# Mutating an antibody Fv against a helical face of SWC7

A histidine near the end of a target helix lay where the antibody's two chains met, touched by both. It belonged to SWR1-complex protein 7 (SWC7) from Kluyveromyces lactis. All structures and binding changes here were computed by a predictive model, not measured.

Target sequence: MSTQNDSIALLLLQITLYHQQELAHADSSLSLDELLVEPIVDNTVVEKFTSHSMVQIYAPELAPLNIRSIKGLISDLFTNTNIQEPKNLITLANHYYSERLNYLQEEKIPELIQQMKDEYRKLAE

Starting Fv: VH: EVQLVESGGGLVQPGGSLRLSCAASGFTFSSYSMNWVRQAPGKGLEWVSYISSSGDYIYYADSVKGRFTISRDNAKNSLSLQMNSLRDEDTAVYYCAREGGYSSGWLHYYYGMDVWGQGTTVTVSS VL: DIQMTQSPSSVSASVGDRVTITCRASQGIRSWLAWYQQKPGKAPKFLIYKASSLQSGVPSRFSGSGSGTDFTLTISSLQPEDFATYYCQQANSFPYTFGGGTKVEIK

Numbering ran sequentially along each chain, not by an antibody scheme. At the start, light-chain F94 and Y96 and heavy-chain Y110 surrounded that histidine, target H25. Heavy-chain W106 lay among target L10, Q14, L17, I90, A93, N94 and Y97. Each candidate was built on the best design so far, called the reference, and compared with it.

## The CDR-H3 tryptophan

The first candidate combined heavy-chain S52Y, Y59N and W106Y with light-chain N92A and Y96Q. Predicted affinity diminished sharply versus the reference. The antibody could no longer be placed reliably, so its new contacts were unknown. Heavy-chain W106 had hydrogen-bonded to target N94, and light-chain Y96 to target H25. Replacing both rings plausibly weakened separate anchors, though no single mutation could be blamed.

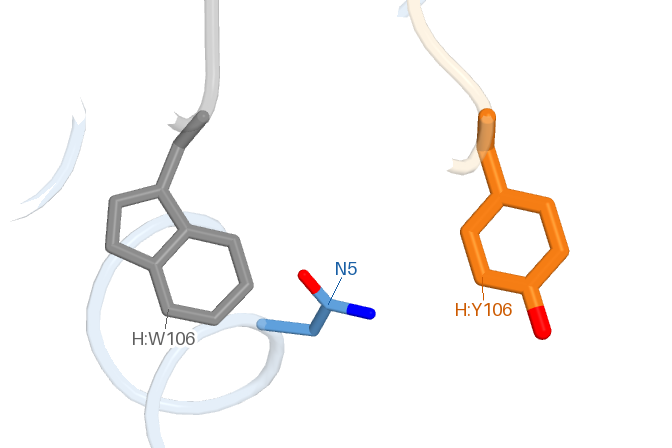
Heavy-chain W106Y, with the old binder laid onto the new pose, the old side chain gray, the new one orange and target N5 blue. Only one of the repeated predictions is pictured each time, with dashes for its possible hydrogen bonds; the text goes by what most predictions agree on, which may be fewer bonds.

Following heavy-chain S52N, W106I and L107T, modelled affinity turned out far lower. Again the binding geometry was uncertain. Isoleucine lacks tryptophan's broad ring and hydrogen-bond donor, while threonine offers less nonpolar surface than the leucine that had rested on target Q21 and I90. Both candidates had replaced heavy-chain S52 and W106, and the extensively packed tryptophan seemed the costlier loss.

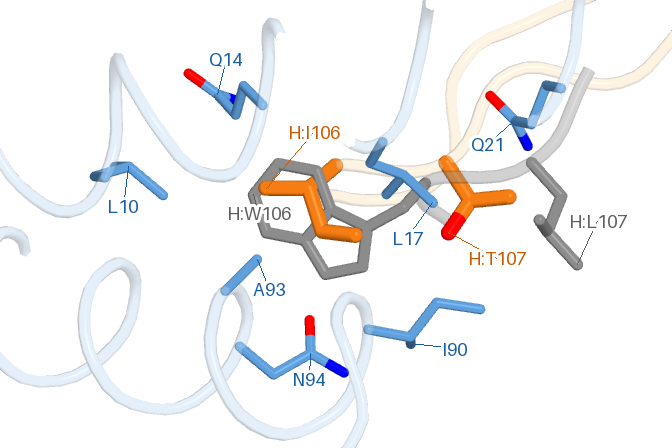
Heavy-chain W106I and L107T beside target L10, Q14, L17, Q21, I90, A93 and N94.

## The flanks of CDR-H3

It seemed that heavy-chain G100T, G101Y, Y102T, S103Y and Y109T left predicted affinity slightly higher, and this candidate became the reference. None of these positions had held a steady contact, and afterwards only heavy-chain Y103 grazed target Y18. Heavy-chain H108 gained packing against that tyrosine, while heavy-chain W106 lost its backbone hydrogen bond to target Q21. Replacing flexible glycines may have adjusted the loop's shape.

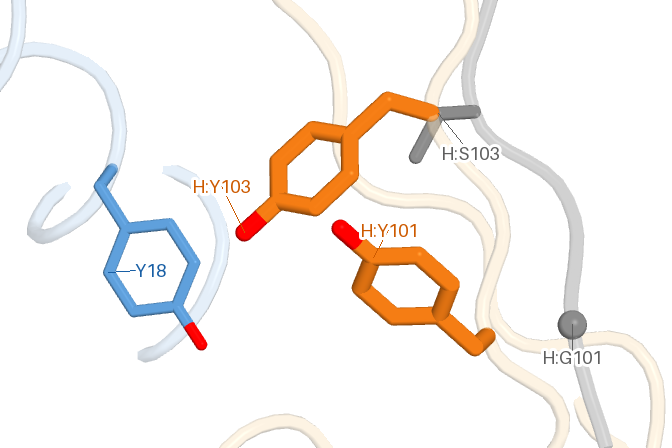
Heavy-chain S103Y and G101Y with target Y18.

## CDR-L3 and target H25

The next mutation was light-chain S93R, and the predicted hold on the target was looser. Serine had brushed target H25 and S28, whereas arginine leaned on S28. However, light-chain N92 and F94 lost their backbone hydrogen bonds to target H25, and heavy-chain H108 came off target Y18. With these neighbours, the longer side chain apparently unsettled the loop. The reference stood.

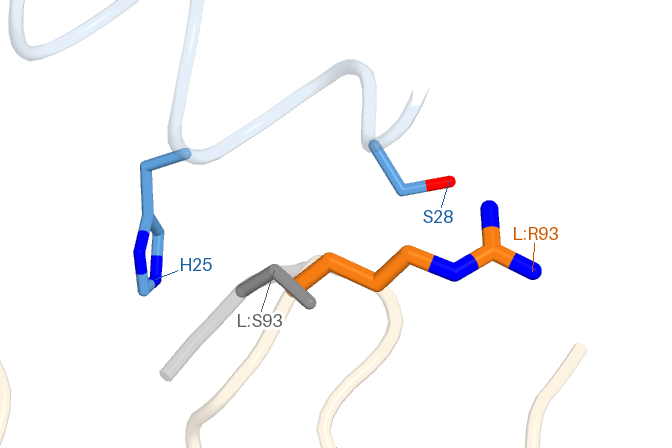
Light-chain S93R with target H25 and S28.

With heavy-chain Y110T and light-chain F94I, computed affinity probably diminished, and neither was kept. Isoleucine preserved the phenylalanine's contacts with target H25 and A26. Threonine lost the tyrosine's hydrogen bond to target E22 and scarcely reached H25, while heavy-chain W106 slipped off target L17. The contacts pointed to the shorter heavy-chain residue, but its effect was not isolated.

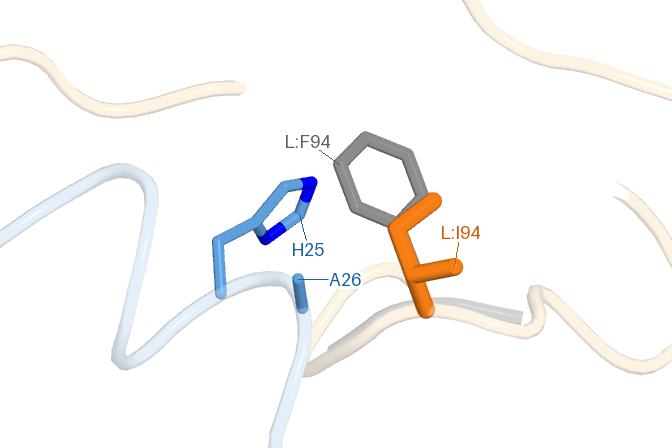
Light-chain F94I with target H25 and A26.

After heavy-chain S104T with light-chain S93R and F94Y, predicted affinity turned out higher, and all three entered the reference. Light-chain Y94 kept the old ring's packing and the backbone bond to target H25, and added a hydrogen bond to target E22, whose carboxylate suits a hydroxyl donor. Heavy-chain Y59 also bonded to that glutamate, while heavy-chain Y110 released target E22 and H25. Light-chain R93 lay against target H25 and S28, and heavy-chain T104 made no lasting contact. Since the arginine alone had been unfavorable, the tyrosine was the likeliest contributor.

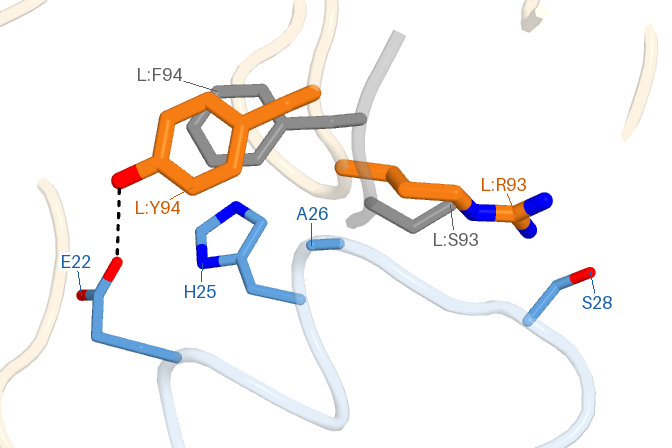
Light-chain F94Y and S93R with target E22, H25, A26 and S28.

## The heavy-chain loops around target Y18

Heavy-chain Y57S, Y103I, L107H and H108N appeared to leave modelled affinity far lower, and were dropped. No trustworthy complex emerged. Heavy-chain Y57 had covered target Y18, H19, E22 and T44, heavy-chain L107 had met target L17, Q21 and I90, and heavy-chain H108 had hydrogen-bonded to target Q21 and E22. Smaller or more polar replacements probably removed too much of this central surface at once.

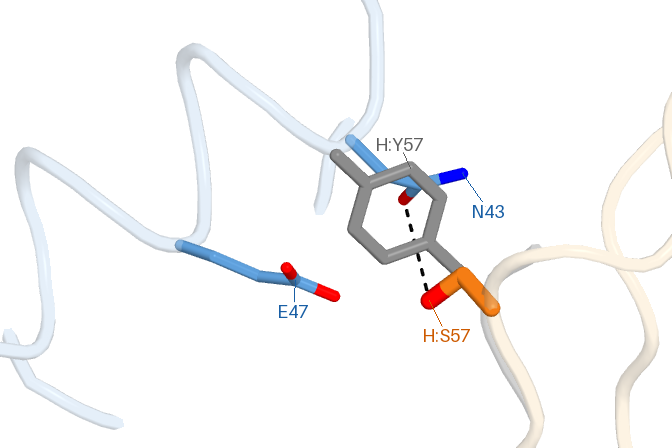
Heavy-chain Y57S, with the old binder laid onto the new pose and target N43 and E47 drawn.

The mutations were next heavy-chain T100S, Y101T, T102S and Y103V, and the expected hold was slightly tighter. They were carried forward. Both tyrosines had only skimmed target Y18, and none of the replacements touched the target steadily. Heavy-chain Y110 regained target E22 and H25, while heavy-chain H108 lost its bond to target E22, suggesting an indirect benefit from a less bulky loop.

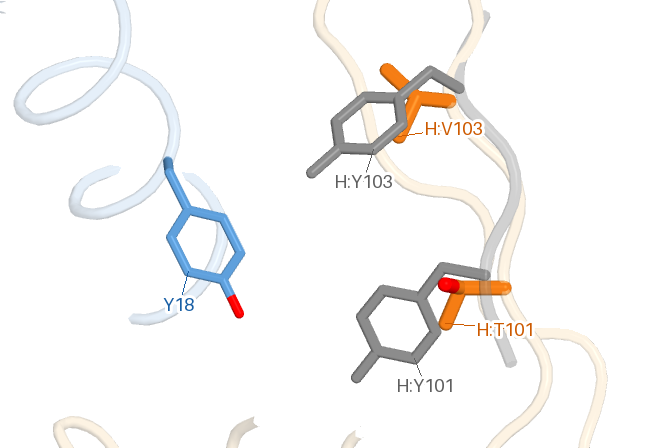
Heavy-chain Y103V and Y101T with target Y18.

With heavy-chain V103Y and T104K, predicted affinity improved slightly over the reference, which this candidate replaced. Neither position engaged the target before or after. Elsewhere, heavy-chain L107 gained packing on target L17, and light-chain A91 formed a backbone hydrogen bond to target H25. The mutated residues' own contacts did not explain the gain.

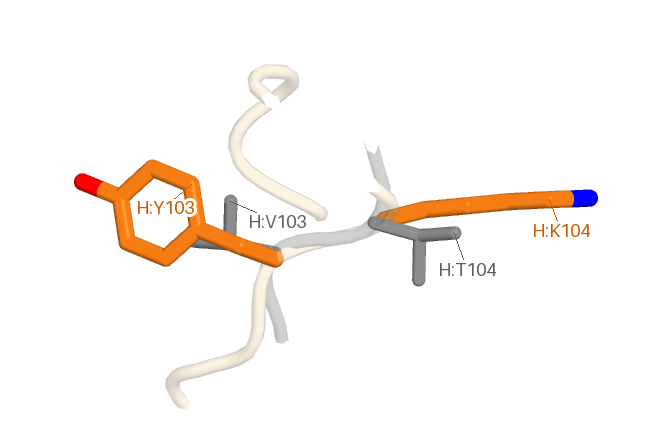
Heavy-chain V103Y and T104K, with no target residue near enough to draw.

## CDR-H2 and CDR-H3

Following heavy-chain S54D, H108Q and Y110W, computed affinity turned out essentially unchanged, so the reference stayed. Aspartate formed a salt bridge with target K48, which serine had hardly reached. Glutamine kept the histidine's contacts and added a hydrogen bond to target Y18. Tryptophan spread over target Q21, E22 and H25 but lacked the tyrosine's bond to E22. Packing on target Q14 and L17 was also lost, so gains and losses may have cancelled.

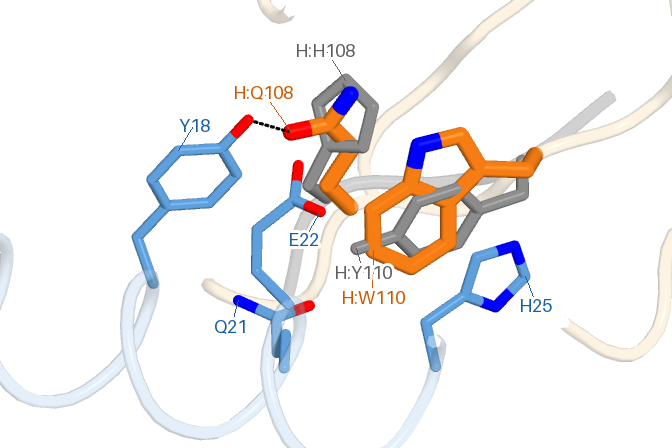
Heavy-chain Y110W and H108Q with target Y18, Q21, E22 and H25.

Heavy-chain K104T seemed to leave predicted affinity where it was, and was not adopted. Neither residue held a target contact, although neighbours lost packing on target Q14 and Y18. The lysine's charge therefore looked dispensable, hinting that the earlier slight gain owed more to heavy-chain V103Y.

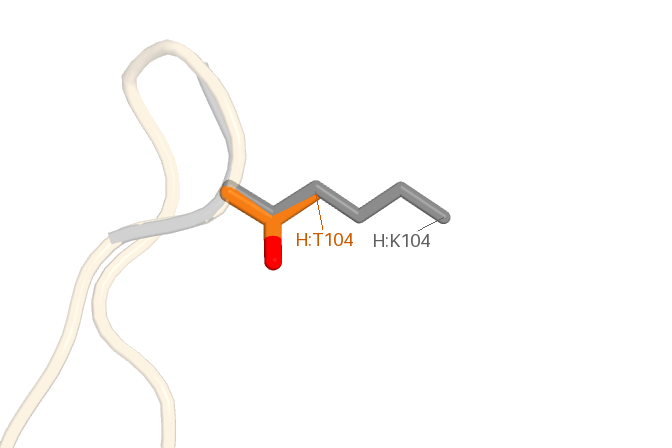
Heavy-chain K104T, with no target residue within drawing range.

## CDR-H1

The mutation here was heavy-chain S33N, and the modelled hold was neither tighter nor looser. Both small polar residues merely grazed target Y18. New hydrogen bonds elsewhere, to target K48 and Q21, brought no evident benefit, and serine stayed.

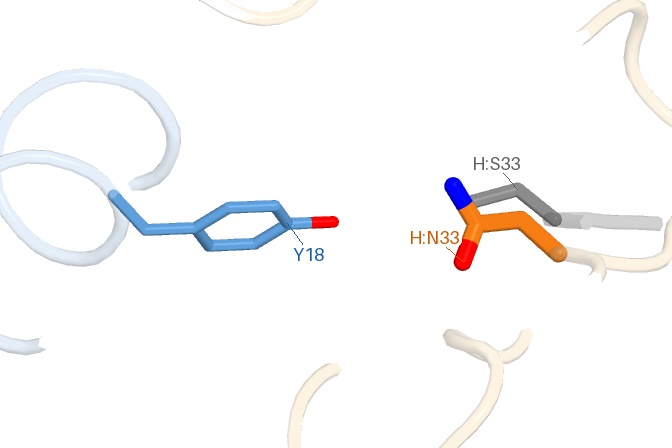
Heavy-chain S33N with target Y18.

## Target Q21, E22 and H25

With heavy-chain Y110Q and light-chain N92Q, predicted affinity was retained, and so was the reference. Heavy-chain Q110 exchanged the tyrosine's bond to target E22 and packing on H25 for a hydrogen bond to H25, suggesting that a ring was not essential there. Light-chain Q92 kept the bond to target H25, as might be expected of a backbone contact.

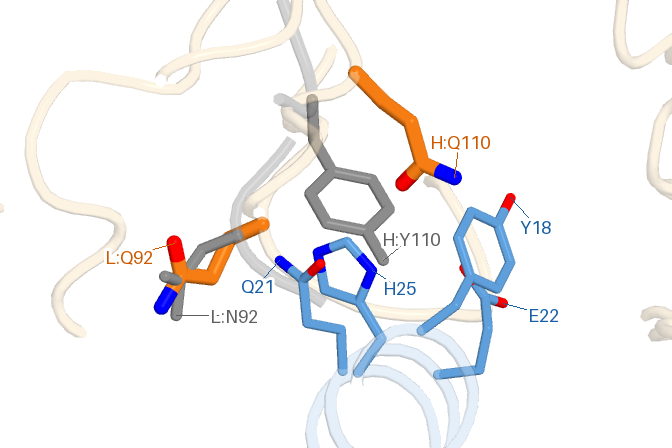
Heavy-chain Y110Q and light-chain N92Q with target Y18, Q21, E22 and H25.

After heavy-chain H108Q and Y110W, predicted affinity turned out lower, and the pair was discarded. Glutamine kept the backbone bond to target Q21 but left Y18. Tryptophan rested on target Q21 and H25 without bonding to E22. The same pair had been neutral alongside heavy-chain S54D, so that aspartate probably compensated, perhaps through its salt bridge to target K48.

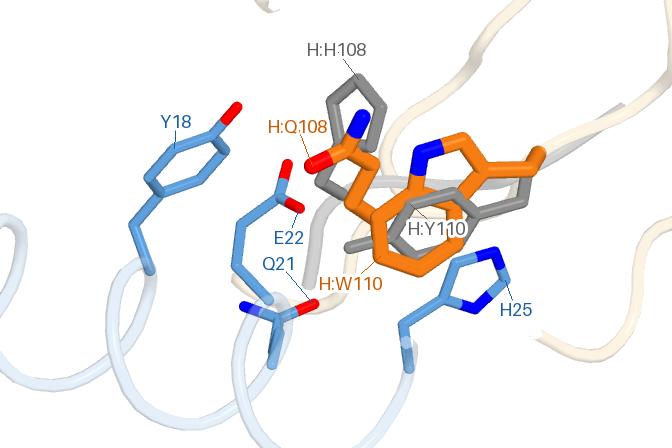
Heavy-chain Y110W and H108Q beside target Y18, Q21, E22 and H25.

## The whole interface

The best design was the reference established by heavy-chain V103Y and T104K. Relative to the start, it carried heavy-chain G100S, G101T, Y102S, S103Y, S104K and Y109T, plus light-chain S93R and F94Y. Its predicted binding was far better than the starting design's, with moderate confidence in the interface.

Final Fv: VH: EVQLVESGGGLVQPGGSLRLSCAASGFTFSSYSMNWVRQAPGKGLEWVSYISSSGDYIYYADSVKGRFTISRDNAKNSLSLQMNSLRDEDTAVYYCARESTSYKGWLHTYYGMDVWGQGTTVTVSS VL: DIQMTQSPSSVSASVGDRVTITCRASQGIRSWLAWYQQKPGKAPKFLIYKASSLQSGVPSRFSGSGSGTDFTLTISSLQPEDFATYYCQQANRYPYTFGGGTKVEIK

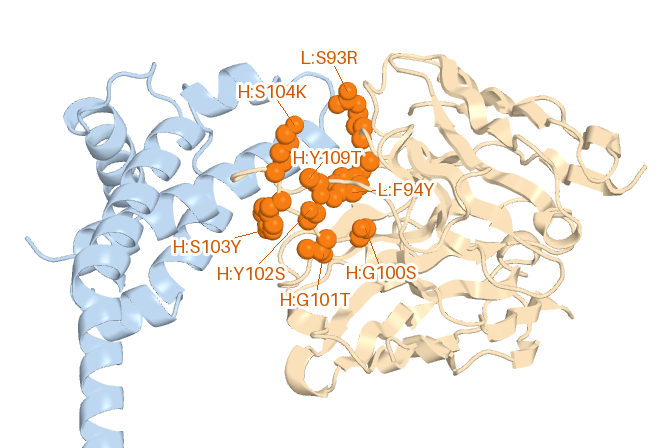
The final complex, with the target pale blue, the binder pale orange and side chains that differ from the start as orange spheres.

The predictions favored keeping large side chains against the helices: heavy-chain W106 and L107 in the largely nonpolar patch around target L17, and heavy-chain Y57 and H108 against target Y18. Target E22 suited hydroxyl donors, supplied by heavy-chain Y59 and Y110 and light-chain Y94, although glutamine was tolerated at heavy-chain 110. Target H25 suited a CDR-L3 backbone placed to hydrogen-bond with it, and target K48 suited acidic partners, namely heavy-chain D56 and possibly D54. Heavy-chain positions 100 to 104 accepted varied side chains and seemed to act indirectly.

The predictions disfavored combinations that shrank heavy-chain W106 or Y57 or made heavy-chain L107 polar. They also went against light-chain S93R on its own, and against heavy-chain H108Q with Y110W in the absence of the added aspartate.